# Exploring a minibinder for ATP synthase subunit delta

The target is ATP synthase subunit delta from Propionibacteriales, possibly a single domain of it.

Target sequence: MRGSSARSQQTLLERVDTRVEDGADPEVLGDELFAVVEVLDAQPVLRRLLSDPASSEQAKRGMVNHLFGTGDKGLIRSLLSRDEGKVSGPTVELLGDAAALRWHSTRDLPDALERAGITAYLASAERAGQLDEVEDELFRFGRVVHGDPELRAAVGNRSLPVSQRRDLVDALLSGPALPATVALARQAAVGRHGSFETTLEDTGELAAQRRDRLVATVTSAIELGEAERNRLAEALGRYYGRQLHVNVVVDPRLMGGLTVQVGDDVIDGSVSGRLEDARRRISG

Starting binder: MDREERIVREAVEMVRRALRNGSPEEVAAQVYSVEAKAFRNNPRLAERVAAELVALFAEDGNEDLAEVAAESVRRVARVYEEFSPRRRR

Co-folded model of the target and the binder:
């Protein structure tokens, strides 16, 4: 995924974090996002319509709400045998946000939504203090599968029905593994990207990256818009050489400028100047 | 009817359905799945399921699948041993 799709995906992933921080249940969000991905994989026309830049944002949000938010149409229920018949409000909002973003190809939208579902489960594990354990479980299961050719065939053979592959993963891991691990491994069995083992490795790497990300607390006299937050996160990420998440604290008493704290570091005006210089070089 | 007996009968029926409609690979995966599900209840139940499947396949002359059923329960046991919650602690 390259160019505008990569930026759109990053924006979507940040909105996942925001909704979880605002009280959305991350496991419900992740489960519903995976269900939506399954619908989009099965419905190329819908995938194309939601990715189409010619359609207005309002039209796309209306379509998302109609198909996934009302329950009466039951698209999720009829295609995926889910009892709810709809997805939750936070999921409808994320789907609308995703449809309003720019995607280079029709596959990029469902790929980004799958990554968003993975991110939601990783956020759930992180909040429970279980992110290290989920990473370990994904690695260990990947090694078990790698070392057993018949298990590898049973979870990864794409001529087998997706439901059968997912059911086997559930049968093996429910109980001994954490719920987030089970959910992520079940999604890997869908086989949307490479082999089962490769998908587990990639998911484990996302967990490791999330564990190691820096969190910057930015104190500002005024609220920062999403574009400003993203630029700041990108600039700080280049400065630290690592992925950053930016939290903004608004302090109206602050007399101009920004204060940035990353761990124990406090960044003053001289660092702000270097960040501004780097931004100018990139944007030309 | 005994709960465990019901589980065994359901597992065998799921494999019979796969045998009628699926490739050998699909049948083998179904065997693995029902044995894993039984093992989650208890290891002896998985062994009972495996024994019934071996008998089923042997009666049908499917000696290769009978071997799969016997071998798959041992693989399930190995997975659970390596992935036991006690190993996480």
């Amino acid at each position: 995924m390259r160019g505008s799709s990569a930026r759109s995906q990053q924006t979507l992933l940040e909105r996942v974090d925001t909704r979880v921080e605002d009280g959305a249940d991350p496991e419900v969000l992740g489960d519903e996002l995976f269900a939506v991905v399954e619908v989009l994989d099965a419905q190329p026309v819908l995938r194309r319509l939601l990715s189409d830049p010619a359609s207005s944002e309002q039209a796309k949000r209306g379509m998302v709400n109609h198909l996934f938010g009302t329950g009466d149409k039951g698209l999720i229920r009829s295609l995926l045998s889910r009892d709810e018949g709809k997805v939750s409000g936070p999921t409808v909002e994320l789907l609308g946000d995703a449809a309003a973003l720019r995607w280079h190809s029709t596959r990029d939208l469902p790929d980004a939504l799958e990554r968003a579902g993975i991110t939601a489960y990783l956020a759930s594990a992180e909040r429970a203090g279980q992110l290290d354990e989920v990473e370990d479980e994904l690695f260990r299961f990947g090694r078990v599968v790698h070392g057993d050719p018949e298990l590898r065939a049973a979870v990864g053979n794409r001529s087998l029905p997706v439901s059968q592959r997912r059911d086997l993963v559930d049968a093996l891991l429910s109980g001994p593994a954490l719920p987030a691990t089970v959910a992520l491994a079940r999604q890997a069995a869908v086989g949307r990207h490479g082999s089962f083992e490769t998908t587990l490795e990639d998911t484990g790497e996302l967990a490791a990256q999330r564990r190691d990300r820096l969190v910057a607390t930015v104190t500002s006299a005024i609220e920062l818009g999403e574009a400003e937050r993203n630029r700041l996160a990108e600039a700080l990420g280049r400065y630290y050489g690592r992925q950053l998440h930016v939290n903004v604290v608004v302090d109206p008493r602050l007399m101009g400028g920004l204060t940035v704290q990353v761990g124990d570091d406090v960044i003053d005006g001289s660092v702000s100047g270097r960040l501004e210089d780097a931004r100018r070089r990139i944007s030309g | 009817m005994d709960r465990e007996e019901r589980i065994v009968r359901e597992a065998v029926e799921m494999v019979r359905r796969a045998l009628r409609n699926g490739s050998p690979e699909e049948v083998a995966a179904q065997v693995y799945s029902v044995e894993a599900k039984a093992f989650r209840n208890n290891p002896r139940l998985a062994e009972r399921v495996a024994a019934e499947l071996v008998a089923l396949f042997a009666e049908d002359g499917n000696e290769d699948l009978a071997e799969v059923a016997a071998e798959s329960v041992r693989r399930v046991a190995r997975v659970y041993e390596e992935f036991s919650p006690r190993r996480r602690r």

All structures and outcomes here are computed predictions, not measurements of binding.

## Candidate 1

Q: Does p.Phe83Tyr in the binder improve predicted binding, or is it a liability?

A: It's a liability, so the starting design remains the running best. On helix 4, Tyr83 keeps phenylalanine's contacts, including target Phe141, Leu173 and Pro176, and adds a hydrogen bond to target Glu137's backbone. However, binder Tyr80 loses its bond to target Ala171's backbone, suggesting that accommodating the hydroxyl disturbs a neighbor.

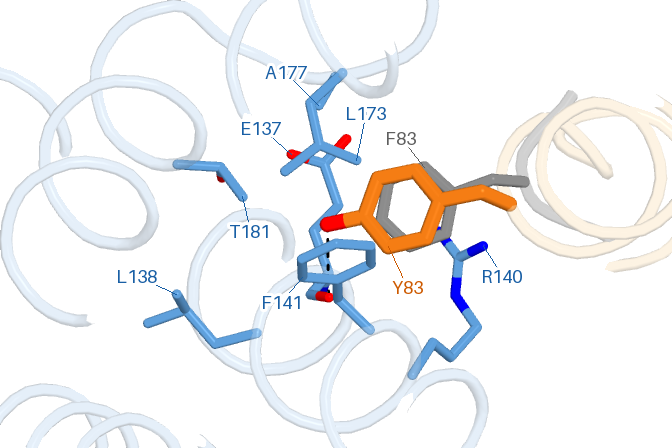
p.Phe83Tyr near target Glu137, Phe141 and Leu173, with the old side chain gray, the new orange and target residues blue. Here and below, any dashes link polar atoms that lie close in one sampled model; the description keeps to bonds found in a majority of the models.

## Candidate 2

Q: Does p.Arg40Phe + p.Glu71Gln + p.Arg75Glu make a better or a worse predicted binder?

A: A far worse one, with no reliable placement on the target. Binder Arg40 originally bonds to target Asp170's backbone, while binder Glu71 has no regular partner. Binder Arg75 forms salt bridges with target Asp148 and Glu150, so glutamate there could be repelled, though its effect is not isolated.

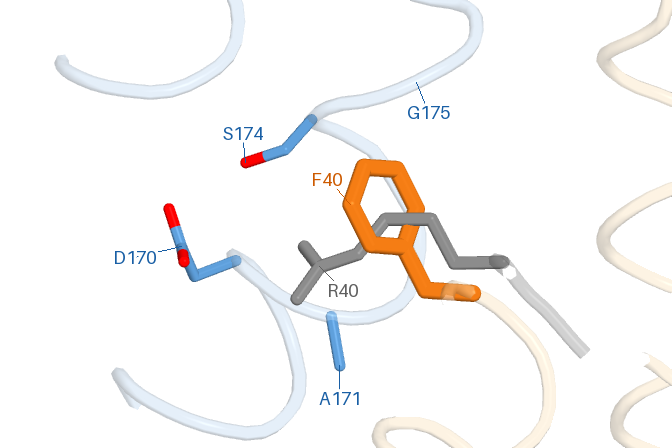
p.Arg40Phe near target Asp170, Ala171 and Ser174.

## Candidate 3

Q: What does p.Ala29Ile do to predicted affinity?

A: It raises it greatly, giving a new running best. On helix 2, alanine only grazes target Ala154, Leu160 and Gln164. Isoleucine settles against these and reaches target Arg165 and Leu168. Its branched hydrocarbon probably fills a partly hydrophobic hollow, shielding it from water.

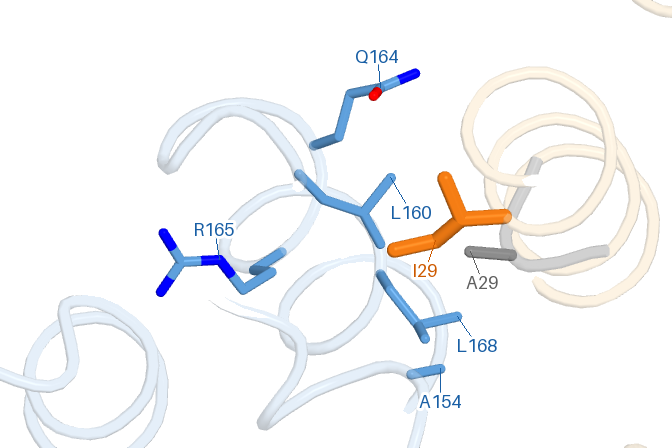
p.Ala29Ile among target Ala154, Leu160 and Leu168.

## Candidate 4

Q: Assume p.Ile29Phe is introduced. Is binding predicted to drop?

A: Yes, sharply. The ring meets the same target residues as isoleucine, but binder Glu26 loses its contact with target Pro161 and its backbone hydrogen bond to target Gln164. The larger, flatter side chain may push this end of the helix out of place.

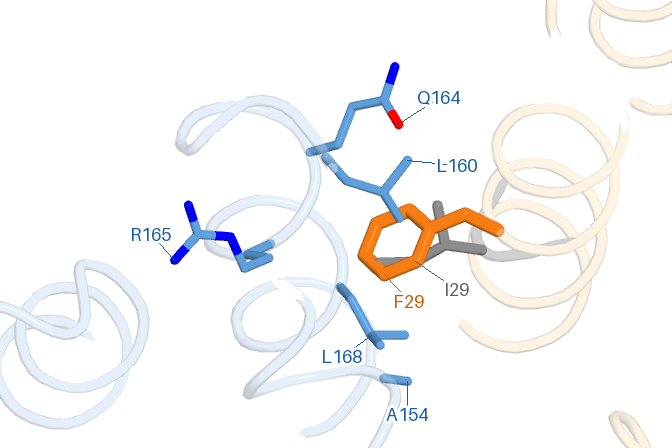
p.Ile29Phe among target Leu160, Gln164 and Leu168.

## Candidate 5

Q: Does p.Glu25Asp + p.Lys37Arg + p.Phe83Leu help or hinder modelled binding?

A: It helps, and all three replacements enter the running best. On helix 2, the shorter Asp25 turns a glancing contact with target Asn157 into a hydrogen bond, while binder Arg37 rests on target Ala171, like lysine. Binder Leu83 covers less than phenylalanine but retains target Arg140, Phe141 and Pro176. No single replacement can take the credit.

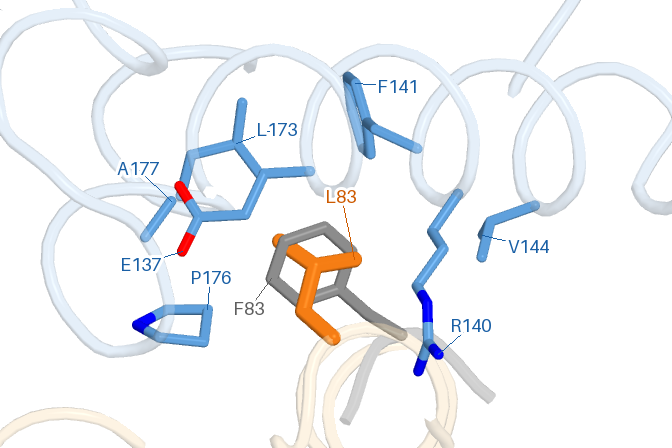
p.Phe83Leu beside target Arg140, Phe141 and Pro176.

## Candidate 6

Q: Is the binder expected to be better or worse with p.Ile29Trp?

A: Much worse. Tryptophan gains a hydrogen bond to target Gln164's backbone but gives up isoleucine's contacts with target Ala154 and Arg165. As with phenylalanine, the ring seems too bulky to sit well in the hollow.

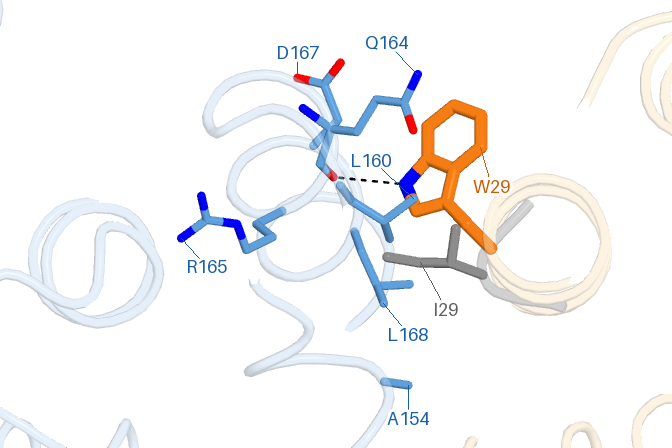
p.Ile29Trp near target Ala154, Gln164 and Arg165.

## Candidate 7

Q: How does p.Glu10Asp + p.Ile29Ala + p.Arg40Ala affect computed affinity?

A: It leaves it about level, and the running best stands. Binder position 10 stays outside the interface. Binder Ala29 retains only target Gln164, and shortening binder Arg40 releases target Ser174 and Gly175. A new salt bridge from binder Arg37 to target Asp170 may compensate, but the contacts do not fully explain why losing isoleucine is tolerated.

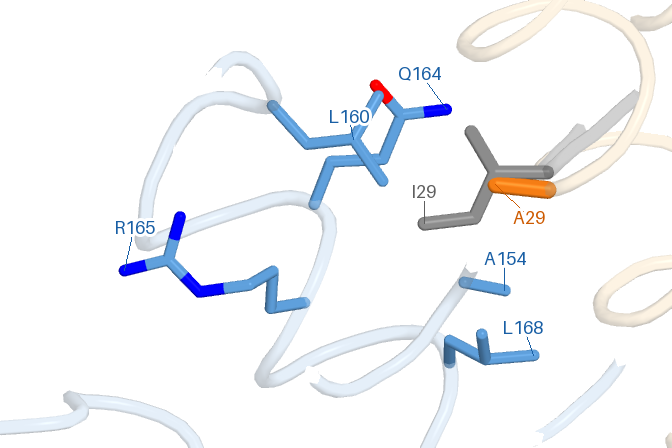
p.Ile29Ala near target Leu160, Gln164 and Leu168.

## Candidate 8

Q: With p.Arg75Tyr + p.Arg88Gly + p.Arg89Ser, is binding predicted to fall?

A: Yes, it falls. On helix 4, Tyr75 touches target Asp148 and hydrogen-bonds to Glu150, but cannot reproduce arginine's salt bridges to them. Binder tail positions 88 and 89 have no lasting contacts before or after, so the lost charge at 75 is a plausible cause.

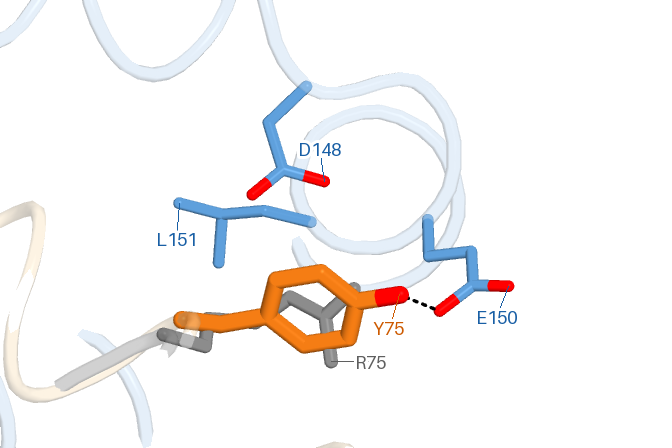
p.Arg75Tyr beside target Asp148, Glu150 and Leu151.

## Candidate 9

Q: Is p.Arg37Asn + p.Glu82Gly + p.Arg87Asn an asset or a liability for predicted binding?

A: Neither; it's roughly neutral and is not kept. Binder position 37 largely lets go of target Ala171, as binder position 82 does of target Arg140 and Val144. Binder position 87 remains unengaged. The weakened contacts appear dispensable in this combination.

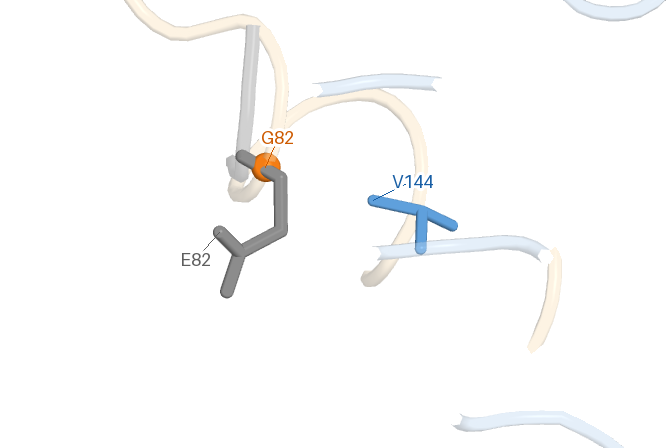
p.Glu82Gly beside target Val144.

## Candidate 10

Q: Does p.Val79Met + p.Arg88Tyr + p.Arg89Asp yield a better or a worse modelled binder?

A: A much worse one. On helix 4, methionine trades valine's contact with target Phe141 for target Val144 and Leu151, while binder Arg40 and Tyr80 lose target Gly175. The tail positions still lack stable partners. The longer side chain may disrupt packing, although the tail's more negative charge could also matter.

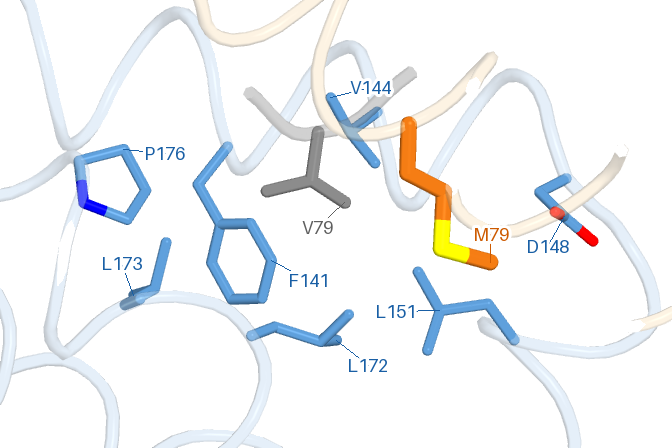
p.Val79Met among target Phe141, Val144 and Leu151.

## Candidate 11

Q: What does p.Arg88Gln do to expected affinity?

A: It leaves it essentially alone, so the running best keeps arginine. Neither side chain holds on to the target, suggesting that this tail charge contributes little in the current design.

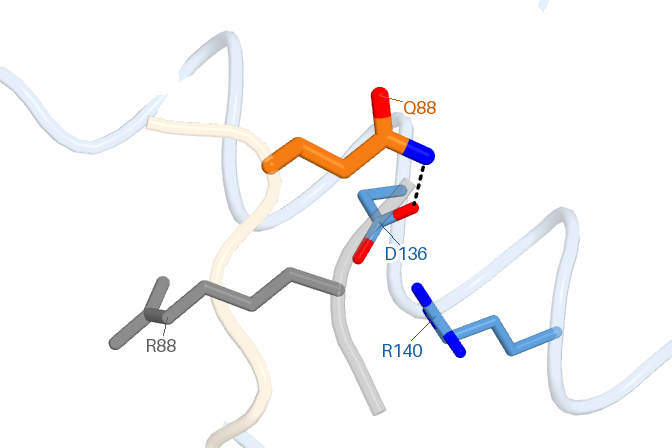
p.Arg88Gln near target Asp136 and Arg140, with the old binder overlaid on the new pose.

## Candidate 12

Q: Suppose p.Ile29Asn + p.Ala36Asp + p.Arg75Gln is introduced. Is binding predicted to weaken?

A: Yes, severely, and no dependable bound arrangement emerges. Judging from the old contacts, asparagine brings a polar group toward target Leu160 and Leu168, aspartate puts charge against nonpolar target Ala171 and Leu172, and glutamine forfeits arginine's salt bridges. Any of these could contribute.

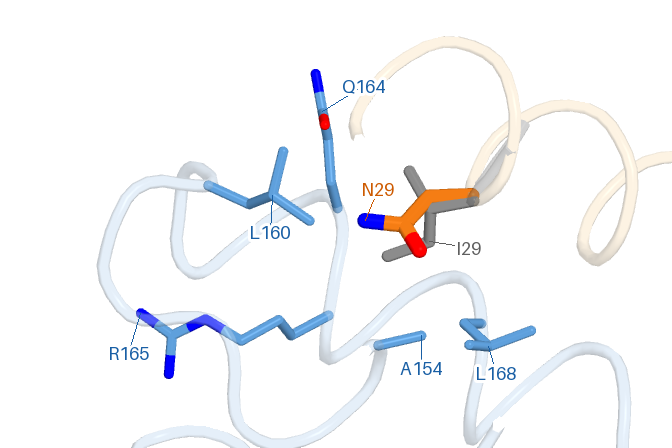
p.Ile29Asn overlaid on the earlier design's pose, near target Leu160 and Leu168.

## Candidate 13

Q: Does p.Glu26Pro + p.Arg75Leu + p.Leu83Phe improve computed binding, or is it a liability?

A: It's a large liability. Binder Pro26 still touches target Leu160, though proline may strain helix 2. Binder Leu75 reaches target Leu151 but loses the salt bridges. Binder Phe83 gains target Glu137, Leu173 and Ala177 while losing Arg140, and that broader contact does not rescue the combination.

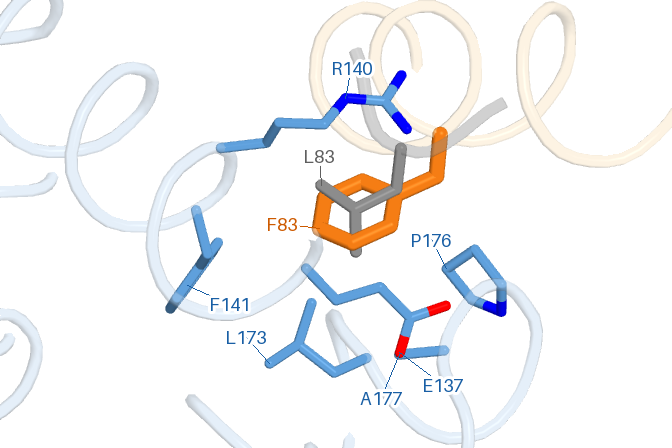
p.Leu83Phe among target Glu137, Phe141 and Leu173.

## Candidate 14

Q: Is p.Tyr32Arg + p.Arg75Tyr + p.Leu83Phe predicted to make a better or a worse binder?

A: A far worse binder. On helix 2, Arg32 turns tyrosine's hydrogen bond with target Glu150 into a salt bridge but abandons target Ala154 and Leu168. Binder Tyr75 loses arginine's salt bridges, and binder Phe83 again spreads wider than leucine. The lost packing and charge pairing probably outweigh the gains.

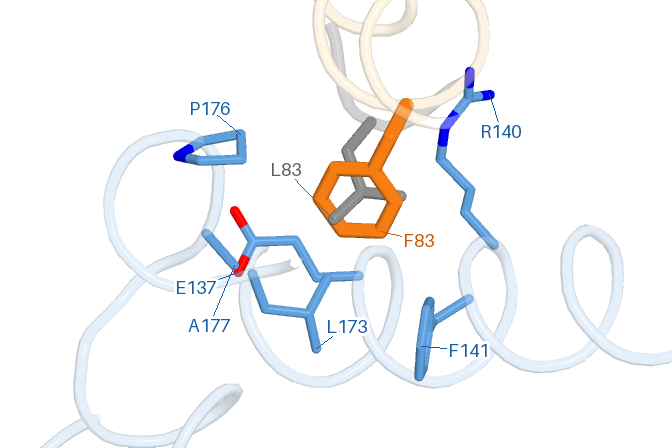
p.Leu83Phe beside target Arg140, Phe141 and Pro176.

## Candidate 15

Q: What happens to predicted affinity with p.Asp25Arg + p.Arg37Met + p.Arg87Asp?

A: It is reduced. Binder Arg25 loses aspartate's hydrogen bond to target Asn157, binder Met37 only skims target Ala171, and binder position 87 stays free. Since loosening position 37 is tolerated in candidate 9, position 25 is the likelier cause.

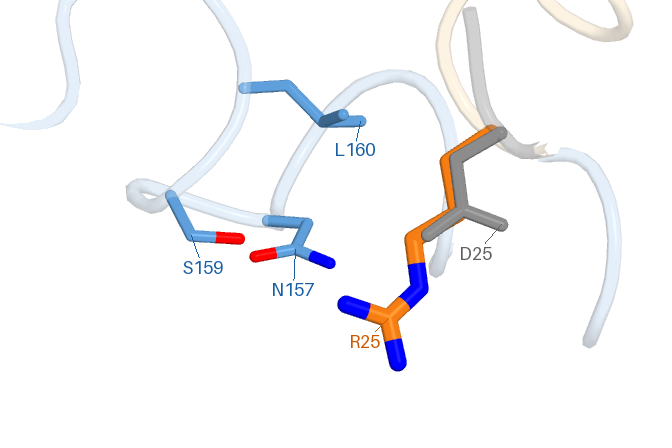
p.Asp25Arg near target Asn157, Ser159 and Leu160.

## Candidate 16

Q: If p.Arg75Asn + p.Val76Trp + p.Glu82Tyr is introduced, is binding predicted to drop?

A: Yes, it drops. On helix 4, Trp76 leans on target Leu151 and Leu172, where valine only brushes the latter. Binder Tyr82 keeps target Val144 but loses its backbone bond to target Arg140. Binder Asn75 offers a hydrogen bond to target Asp148 in place of salt bridges, probably a poor exchange.

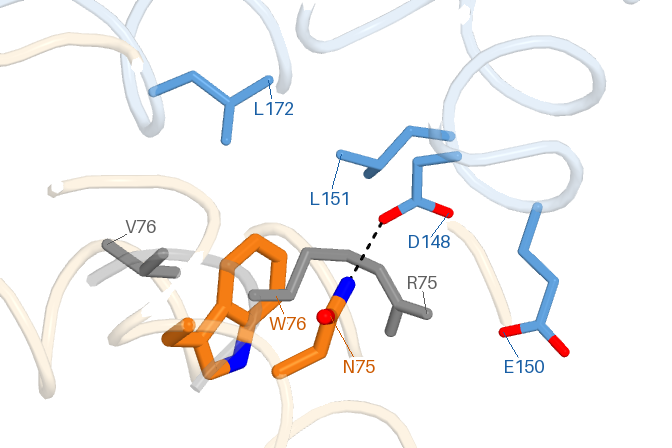
p.Arg75Asn + p.Val76Trp near target Asp148, Leu151 and Leu172.

## Candidate 17

Q: Does p.Tyr32Ile + p.Ser33Thr + p.Asp64Arg improve predicted binding, or is it a liability?

A: It improves it, and all three replacements are kept. Binder Ile32 gives up target Glu150 and Ala154, retains Leu168 and gains Leu151. Binder Thr33 turns serine's faint contact with target Leu168 into close packing. A better hydrophobic fit is plausible, though binder Arg64, which has no persistent contact, could help indirectly.

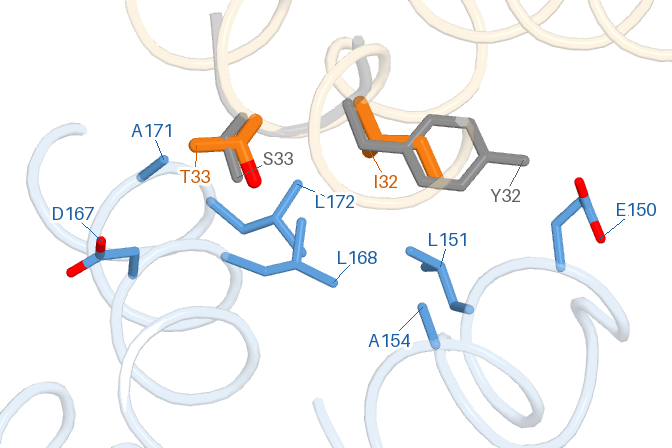
p.Tyr32Ile + p.Ser33Thr near target Leu151, Ala154 and Leu168.

## What the target wants

Candidate 17 is the overall best and is predicted to bind far better than the start. It carries p.Glu25Asp + p.Ala29Ile + p.Tyr32Ile + p.Ser33Thr + p.Lys37Arg + p.Asp64Arg + p.Phe83Leu.

Final binder: MDREERIVREAVEMVRRALRNGSPDEVAIQVITVEARAFRNNPRLAERVAAELVALFAEDGNERLAEVAAESVRRVARVYEELSPRRRR

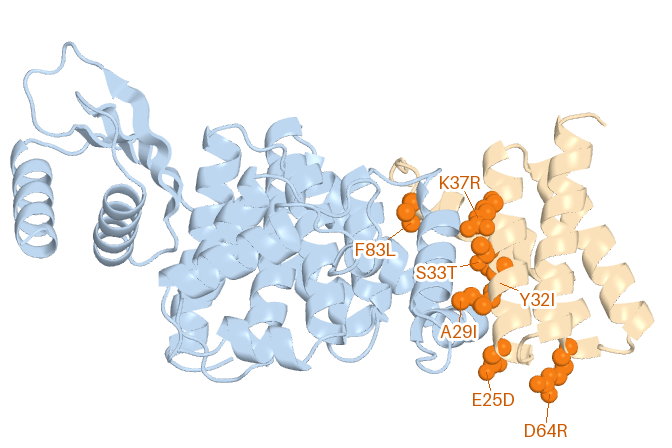
The final complex, with the target pale blue, the binder pale orange and side chains that differ from the start as orange spheres.

The predictions favor compact, mostly nonpolar side chains along binder helices 2 and 4. The clearest case is binder Ile29, between target Ala154, Leu160 and Leu168, although alanine is tolerated in one combination. Binder Ile32, Thr33 and Ala36 extend this packing over target Leu151, Leu168 and Leu172, while binder Val79, Tyr80 and Leu83 cover the patch around target Phe141 and Pro176.

Among polar contacts, the predictions favor positive Arg75 on the binder facing acidic target Asp148 and Glu150, and binder Asp25 accepting a hydrogen bond from target Asn157. Both preferences are inferred from combined replacements. Binder positions 37, 40, 82 and 88 appear more forgiving.

The predictions argue against aromatic rings at binder position 29 and tyrosine at 83. Less certainly, they disfavor charge at 32 or 36, methionine at 79 and removing Arg75. Shape and chemical match appear to matter more here than simply touching more of the target.